# A minibinder against an Odoribacter splanchnicus winged helix regulator

The starting design was a 94-residue minibinder that lay with two helices against a winged helix family transcriptional regulator from Odoribacter splanchnicus. The structures and outcomes described here all came from computation, and none was measured.

Target: MEKIIIVEKRAVIAEEILKVVKIGNYKVEVVKTNADAFLYYDSGQTKAIVLENNYDGLYRILRRIRLEDRKTVIFVKGHPMADEEIEMALGEGADNYITHFTSRELKAYLQAWFRYAGWQVEKEYVLNRQVHLAVASQRLFLPNGSLLLSECEFRVLELLARNKGKVVAYEELIGIYWFEYNADTKTYLCKCIGRLRHILGEDSGLTITNVYKRGYMLEDLDVF

Starting design: SMSEEAEDELFALANGVVSKNFPPDSELFEEFFDRLFKLLYGEITAEELADFINRMRRSLSGEEGERLADELIEVFEEEGLDELAEEVREKRRQ

The two are predicted to dock like this:
Amino acid sequence: MEKIIIVEKRAVIAEEILKVVKIGNYKVEVVKTNADAFLYYDSGQTKAIVLENNYDGLYRILRRIRLEDRKTVIFVKGHPMADEEIEMALGEGADNYITHFTSRELKAYLQAWFRYAGWQVEKEYVLNRQVHLAVASQRLFLPNGSLLLSECEFRVLELLARNKGKVVAYEELIGIYWFEYNADTKTYLCKCIGRLRHILGEDSGLTITNVYKRGYMLEDLDVF
Amino acid sequence: SMSEEAEDELFALANGVVSKNFPPDSELFEEFFDRLFKLLYGEITAEELADFINRMRRSLSGEEGERLADELIEVFEEEGLDELAEEVREKRRQ
């Protein structure tokens, strides 16, 4: 069954959490340490994990989870010593940082985030009969298997896929990852397009066409 | 095979040379970097890229074209692409 794992060392508060934090049919498990939370973590069975803000293992755990799992909701709770701790936790993949809460507030934060995540309908771009792009996992599925795209590869390909058959301006493609249009960022875009062309290969039935002075276009060679 | 850091350095150095005469919205700028990528991934040969560079050289004034070739050769040698540098020299003599 899907579960919610919450780190809370204080027994009285842990009992309050177990009593108050009831959300749908999720099993709520309270553990005493971030290490224990990670031990029980399972990407297919964990809906949310709530970690404590401590220096030992937090960022390592965040990075470990986010290498393969972009769906599990990750909250960090506690009082940071500096704003940098909040920024680092969010930058390493936490979805929220909660500096002040009651058990009722924790429940409310989780429910709001699950509702938000539910509004992010699982998106998939069917590029042709053989190729599709899974948005949540950032995986490209090809006739010969699948692979995880880099961040720039994913963002560029997603924008091209959203506009399949239409030219996407260089400035728009550059803007989603590199922000400013200049000679450097144009070179980065060219390299990214080269990687995507290589990944797609000849067997995918797709091509990325450079429309001189305008932009790139993803085309399906097998248009029916 | 070249590390990602080495690729980034190569593209940055080549950009510094190519952008002096070819603005980023020009066709030759875009084709150069597409072909450079293909070279690094074995999709074209050093001779094929050198042929393209020779076309870029000839599209410029004699002085600017020779400077382009000189500077690209230096970049390629610095980045360990000696075969490409030699092919550019060879095409230049033709």
């Amino acid at each position: 069954m899907e579960k919610i794992i919450i780190v809370e060392k204080r027994a009285v508060i842990a009992e309050e959490i177990l009593k108050v934090v009831k959300i749908g049919n999720y099993k709520v498990e309270v553990v005493k340490t971030n290490a224990d939370a990670f031990l029980y973590y399972d990407s297919g069975q964990t809906k949310a994990i709530v970690l404590e803000n401590n220096y030992d293992g937090l960022y390592r755990i965040l990075r470990r989870i986010r290498l393969e799992d972009r769906k599990t909701v990750i909250f960090v709770k506690g009082h940071p010593m500096a704003d940098e701790e909040i920024e680092m936790a969010l930058g390493e993949g936490a979805d929220n940082y909660i500096t002040h809460f009651t058990s009722r507030e924790l429940k409310a934060y989780l429910q709001a985030w699950f509702r938000y995540a539910g509004w992010q309908v699982e998106k998939e771009y069917v590029l042709n009969r053989q190729v599709h792009l899974a948005v949540a996992s950032q995986r490209l599925f090809l006739p010969n298997g699948s692979l995880l795209l880099s961040e720039c590869e994913f963002r560029v390909l997603e924008l091209l896929a959203r506009n399949k058959g239409k030219v996407v301006a260089y400035e728009e493609l550059i803007g989603i990852y590199w922000f400013e249009y200049n000679a450097d960022t144009k070179t980065y875009l060219c390299k990214c397009i080269g990687r995507l062309r290589h990944i797609l290969g000849e067997d995918s039935g797709l091509t990325i066409t450079n429309v001189y002075k305008r932009g790139y276009m993803l085309e399906d060679l097998d248009v029916f | 095979s070249m590390s990602e850091e080495a690729e980034d350095e190569l593209f940055a150095l080549a950009n510094g040379v190519v952008s002096k005469n070819f603005p980023p919205d020009s066709e030759l700028f875009e084709e150069f970097f597409d072909r450079l990528f293909k070279l690094l991934y074995g999709e074209i040969t050093a001779e094929e890229l050198a042929d393209f560079i020779n076309r870029m050289r000839r599209s410029l004034s004699g002085e600017e074209g020779e400077r382009l070739a000189d500077e690209l050769i230096e970049v390629f040698e610095e980045e360990g692409l000696d075969e490409l540098a030699e092919e550019v020299r060879e095409k230049r003599r033709q």

The binder's Phe11, Phe33 and Phe37 packed along a target helix, from Thr187 to Arg195. Around them, the binder's Glu7 and Asp8 formed salt bridges with the target's Lys191, Glu30 with Lys186, and Asp34 with Arg197. Below, residues numbered above 94 always belong to the target and the rest to the binder.

## The loop after helix 1 and the Thr187 patch

The effect of tyrosine in place of Asp25 on predicted binding was negative, and the starting design remained the running best. This loop aspartate had only grazed the target's Tyr181, Lys186, Tyr212 and Lys213. The mutant could not be placed with confidence, so any explanation is tentative, but it lacked a negative charge near those lysines.

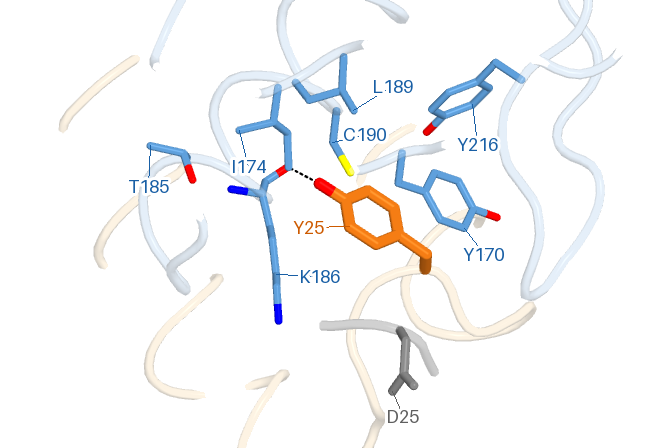
Tyrosine in place of Asp25, with the target's Tyr170, Lys186 and Tyr216; in close-ups the old side chain is gray, the new one orange and the target's residues blue. The close-ups each come from a single predicted structure, whose polar contacts are dashed; the description keeps to bonds found in a majority of the models.

The binder with serine in place of Asn15 was predicted to outbind the starting design and became the running best. On helix 1, asparagine had hydrogen-bonded to the target's Asp184 and Thr187. Serine kept the Thr187 contacts and bonded to the backbone of Ala183, suggesting that a short hydroxyl side chain fitted more closely. Phe29 also settled against Thr187, while Glu30 turned from Tyr170 toward Arg197.

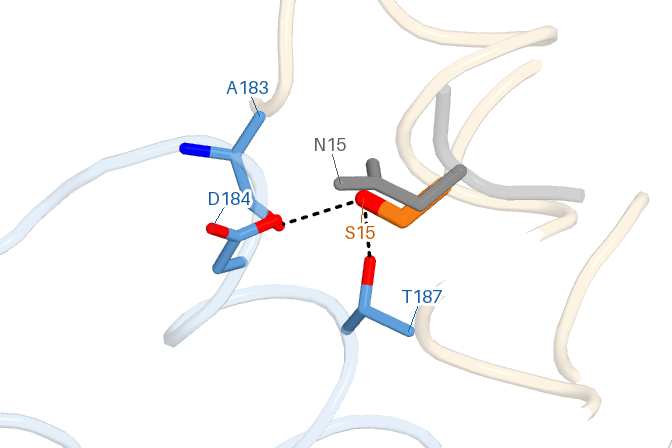
Serine in place of Asn15, with the target's Ala183, Asp184 and Thr187.

Asparagine in place of Asp25 left the design a much weaker predicted binder and was dropped. The aspartate's light touch on the target gave way to an uncertain binding position. Since asparagine is nearly the same shape but neutral, charge probably mattered more here than size.

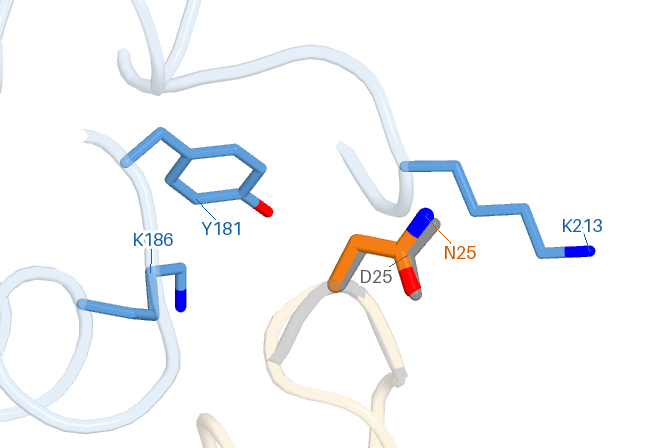
Asparagine in place of Asp25, with the target's Tyr181, Lys186 and Lys213.

## The central faces of the helices

With aspartate in place of Glu30 and methionine in place of Phe37, the complex was predicted to form more readily, and this mutant became the running best. Both positions lay on helix 2. Glu30 had reached the target's Arg197, Asn210 and Tyr216; the shorter aspartate kept Asn210, paired with Lys186, hydrogen-bonded to Tyr170 and packed against Tyr212. Methionine retained phenylalanine's contact with Gly194 and Arg195 but exchanged His198 for Lys191. Neither replacement was tested alone, so the credit could not be divided.

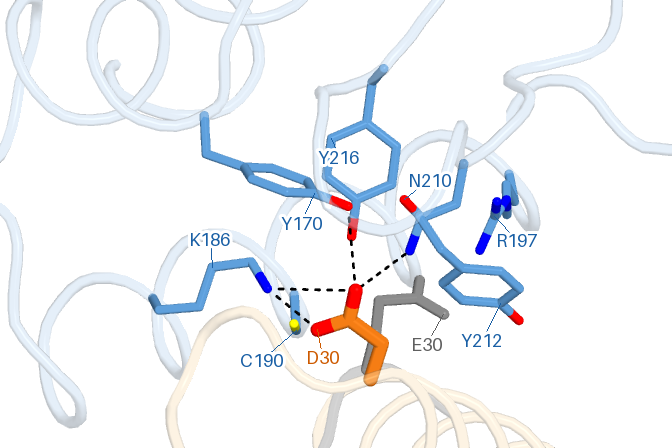
Aspartate in place of Glu30, with the target's Tyr170, Lys186, Arg197, Asn210 and Tyr212.

The mutant with alanine in place of Glu4 and leucine in place of Phe11 was classed as reducing predicted affinity and was set aside. Alanine could not keep the salt bridge from helix 1 to the target's Arg195. Leucine still rested on Thr187 and Lys191, but Glu7 lost its salt bridge with Lys191 and Ser15 its bond to Asp184. The missing charge, the smaller side chain or both could have been responsible.

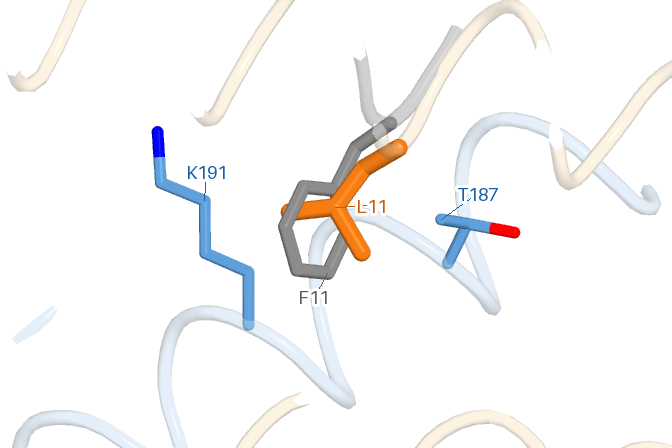
Leucine in place of Phe11, with the target's Thr187 and Lys191.

## The far end of helix 2

Arginine in place of Lys38 had a positive effect on computed binding, and the mutant took over as the running best. Neither side chain held a lasting contact with the target. Elsewhere, Glu31 gained a hydrogen bond to the target's Tyr212, while Pro24 left Asn182 and Phe29 left Ala183. These shifts offered no clear explanation.

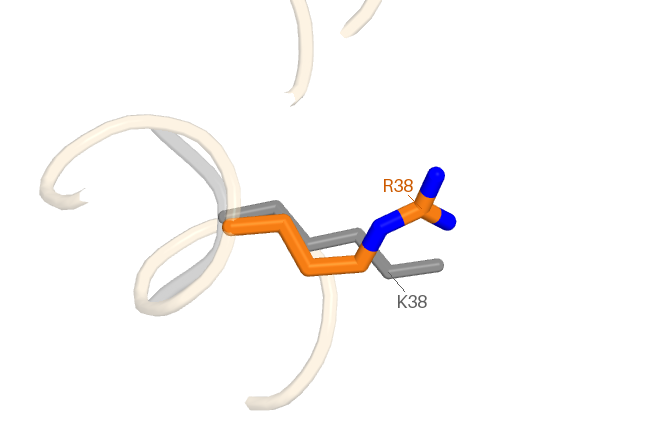
Arginine in place of Lys38, with no target residue close enough to be drawn.

The binder with glutamate in place of Tyr41 was predicted to fall far short of the running best and was discarded. Tyrosine had lain against the target's Arg195 and His198, whereas the mutant had no reliable placement. Despite the nearby positive charge, this spot seemed to need a broad ring more than an acid.

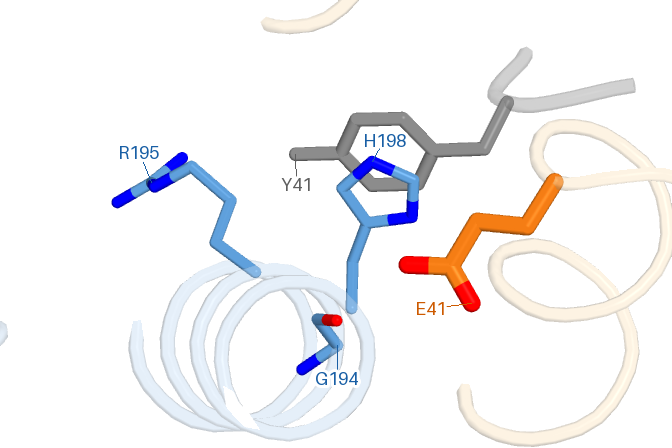
Glutamate in place of Tyr41, with the target's Gly194, Arg195 and His198.

## The packing around Thr187 and Lys191

Glutamate in place of Phe11 made for a far weaker binder in the model and was not kept. Phenylalanine had covered the target's Thr187 and Lys191, and without it the binding position became uncertain. Lysine has a long hydrocarbon stem beneath its charged tip, and a nonpolar cover probably suited it better than another acid.

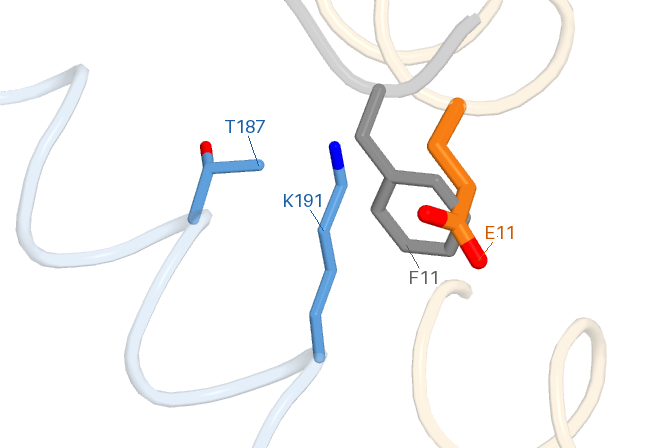
Glutamate in place of Phe11, with the target's Thr187 and Lys191.

With leucine in place of Met37, the complex was expected to form less readily, so methionine stayed. Both touched the target's Lys191, Gly194 and Arg195, but Tyr41 lost its packing on Arg195, while Asp25 came to rest on Lys213. A branched side chain may have fitted the surface over the glycine less well than flexible methionine.

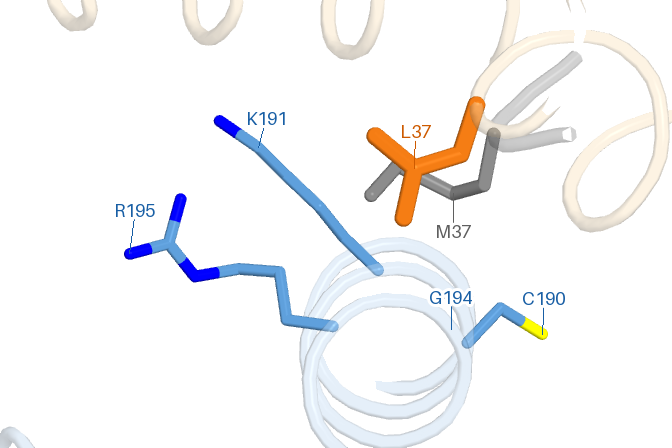
Leucine in place of Met37, with the target's Cys190, Lys191, Gly194 and Arg195.

The mutant combining tryptophan in place of Phe11 with alanine in place of Asp25 fell into the strongly affinity-reducing class by prediction and was abandoned. Tryptophan kept the contacts with the target's Thr187 and Lys191, but alanine gave up a salt bridge that Asp25 had by then formed with Lys213. Ser15 also lost the Ala183 backbone, and Tyr41 lost Arg195. The earlier position 25 mutants suggested that the missing charge contributed, leaving tryptophan's share unknown.

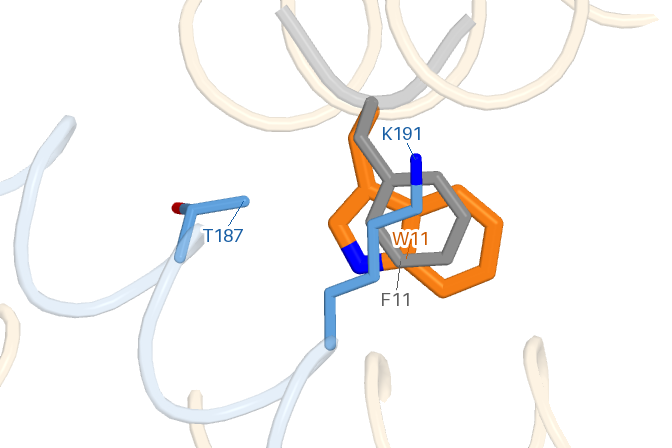
Tryptophan in place of Phe11, with the target's Thr187 and Lys191.

The joint effect of methionine in place of Phe11 and alanine in place of Pro24 on modelled binding was strongly negative, and neither was retained. Methionine touched the target's Thr187 but not Lys191. In the loop, alanine kept proline's Ala183 contact and backbone hydrogen bond to Lys186, but lost the packing on Tyr181 and Lys186. Ser15 also let go of Ala183 and Asp184. Thinner packing at either position could have outweighed the new contacts made elsewhere.

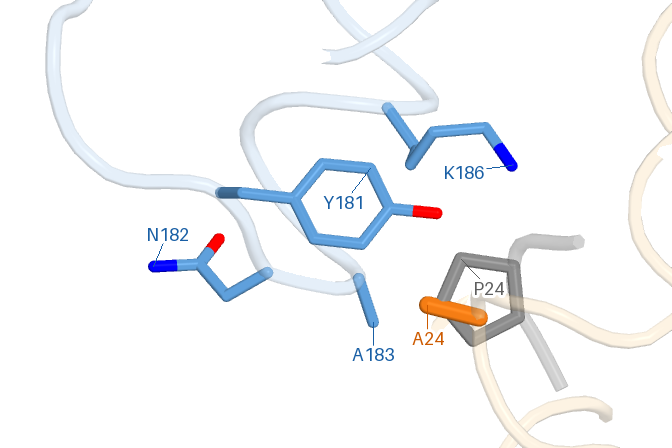
Alanine in place of Pro24, with the target's Tyr181, Asn182, Ala183 and Lys186.

The binder with leucine in place of Phe29 greatly underperformed the running best in the prediction and went no further. This helix 2 phenylalanine had pressed against the target's Lys186 and Thr187, while leucine only brushed Lys186 and Cys190. Ser15 lost its bond to the Ala183 backbone too. Leucine apparently lacked the reach to fill the space.

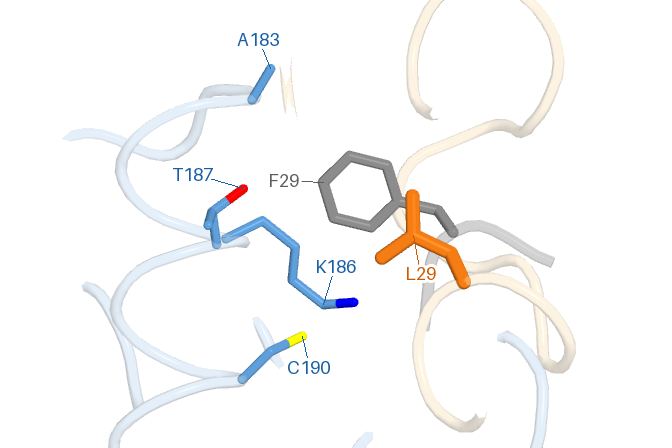
Leucine in place of Phe29, with the target's Ala183, Lys186, Thr187 and Cys190.

## The edge at Arg195 and His198

Tryptophan in place of Glu4 left the binder with much weaker predicted affinity and was not adopted. Glutamate had both packed against the target's Arg195 and formed a salt bridge with it, and tryptophan kept only the packing. Charge pairing seemed to be what counted, consistent with the earlier mutant that carried alanine here.

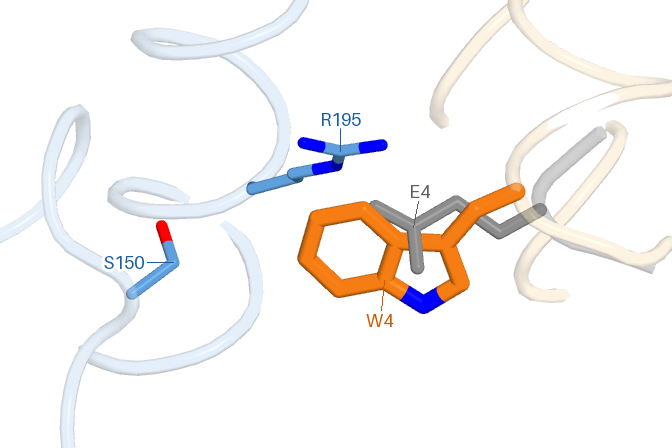
Tryptophan in place of Glu4, with the target's Ser150 and Arg195.

With threonine in place of Met37, the modelled complex formed far less readily, and methionine again stayed. Threonine reached only the target's Gly194, losing Lys191 and Arg195, and Glu31 lost its hydrogen bond to Tyr212. A short, polar, branched side chain probably could not span this patch.

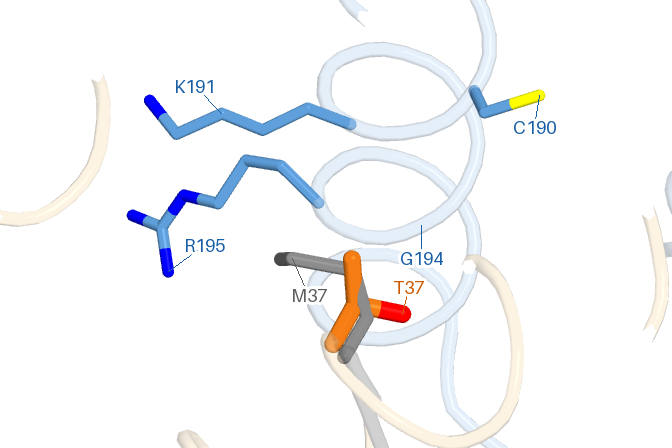
Threonine in place of Met37, with the target's Cys190, Lys191, Gly194 and Arg195.

The mutant with proline in place of Glu43 was classed as sharply reducing predicted affinity and was not carried forward. From the loop after helix 2, glutamate had hydrogen-bonded to the target's His198. Proline made no lasting contact, and Phe29 slipped off Thr187. The lost bond, a constrained backbone or both may have been the cause.

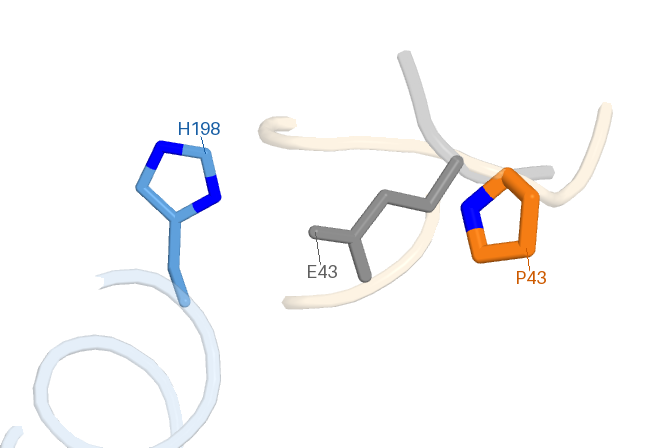
Proline in place of Glu43, with the target's His198.

## What the target wanted from a binder

The best design carried serine in place of Asn15, aspartate in place of Glu30, methionine in place of Phe37 and arginine in place of Lys38. It was predicted to bind far better than the start, with a confidently modelled interface.

Final design: SMSEEAEDELFALASGVVSKNFPPDSELFDEFFDRLMRLLYGEITAEELADFINRMRRSLSGEEGERLADELIEVFEEEGLDELAEEVREKRRQ

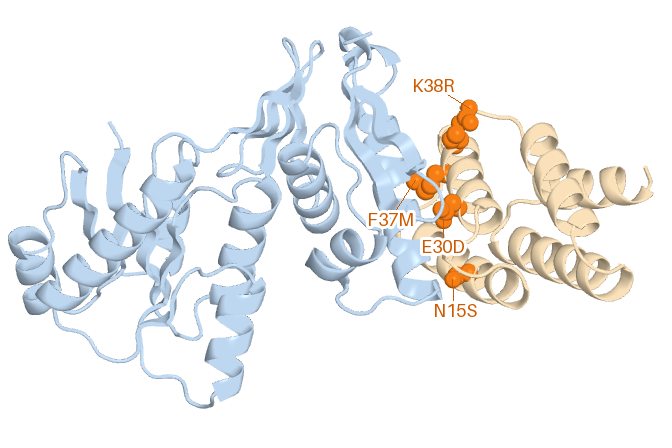
The whole final complex, with the target pale blue, the binder pale orange and the side chains that differ from the start as orange spheres.

The predictions favored a nonpolar center over the target's helix: the binder's Phe11 and Phe29 around Thr187, a long, flexible Met37 across Gly194, and the ring of Tyr41 on Arg195 and His198. Pro24 and Phe33 added packing, though Pro24 was never varied alone and Phe33 not at all.

Around that center, they favored acids facing the target's basic residues, with Glu4 at Arg195, Asp25 at Lys213 and Glu43 at His198. Asp30 at Lys186 was favored together with Met37, and the untested Glu7, Asp8 and Asp34 supplied further salt bridges. A small hydroxyl suited position 15, while the benefit of Arg38 remained unexplained.

The predictions argued against removing the charge at positions 4, 25 or 43, putting acids at packing positions 11 or 41, shrinking Phe29, and using leucine or threonine at position 37.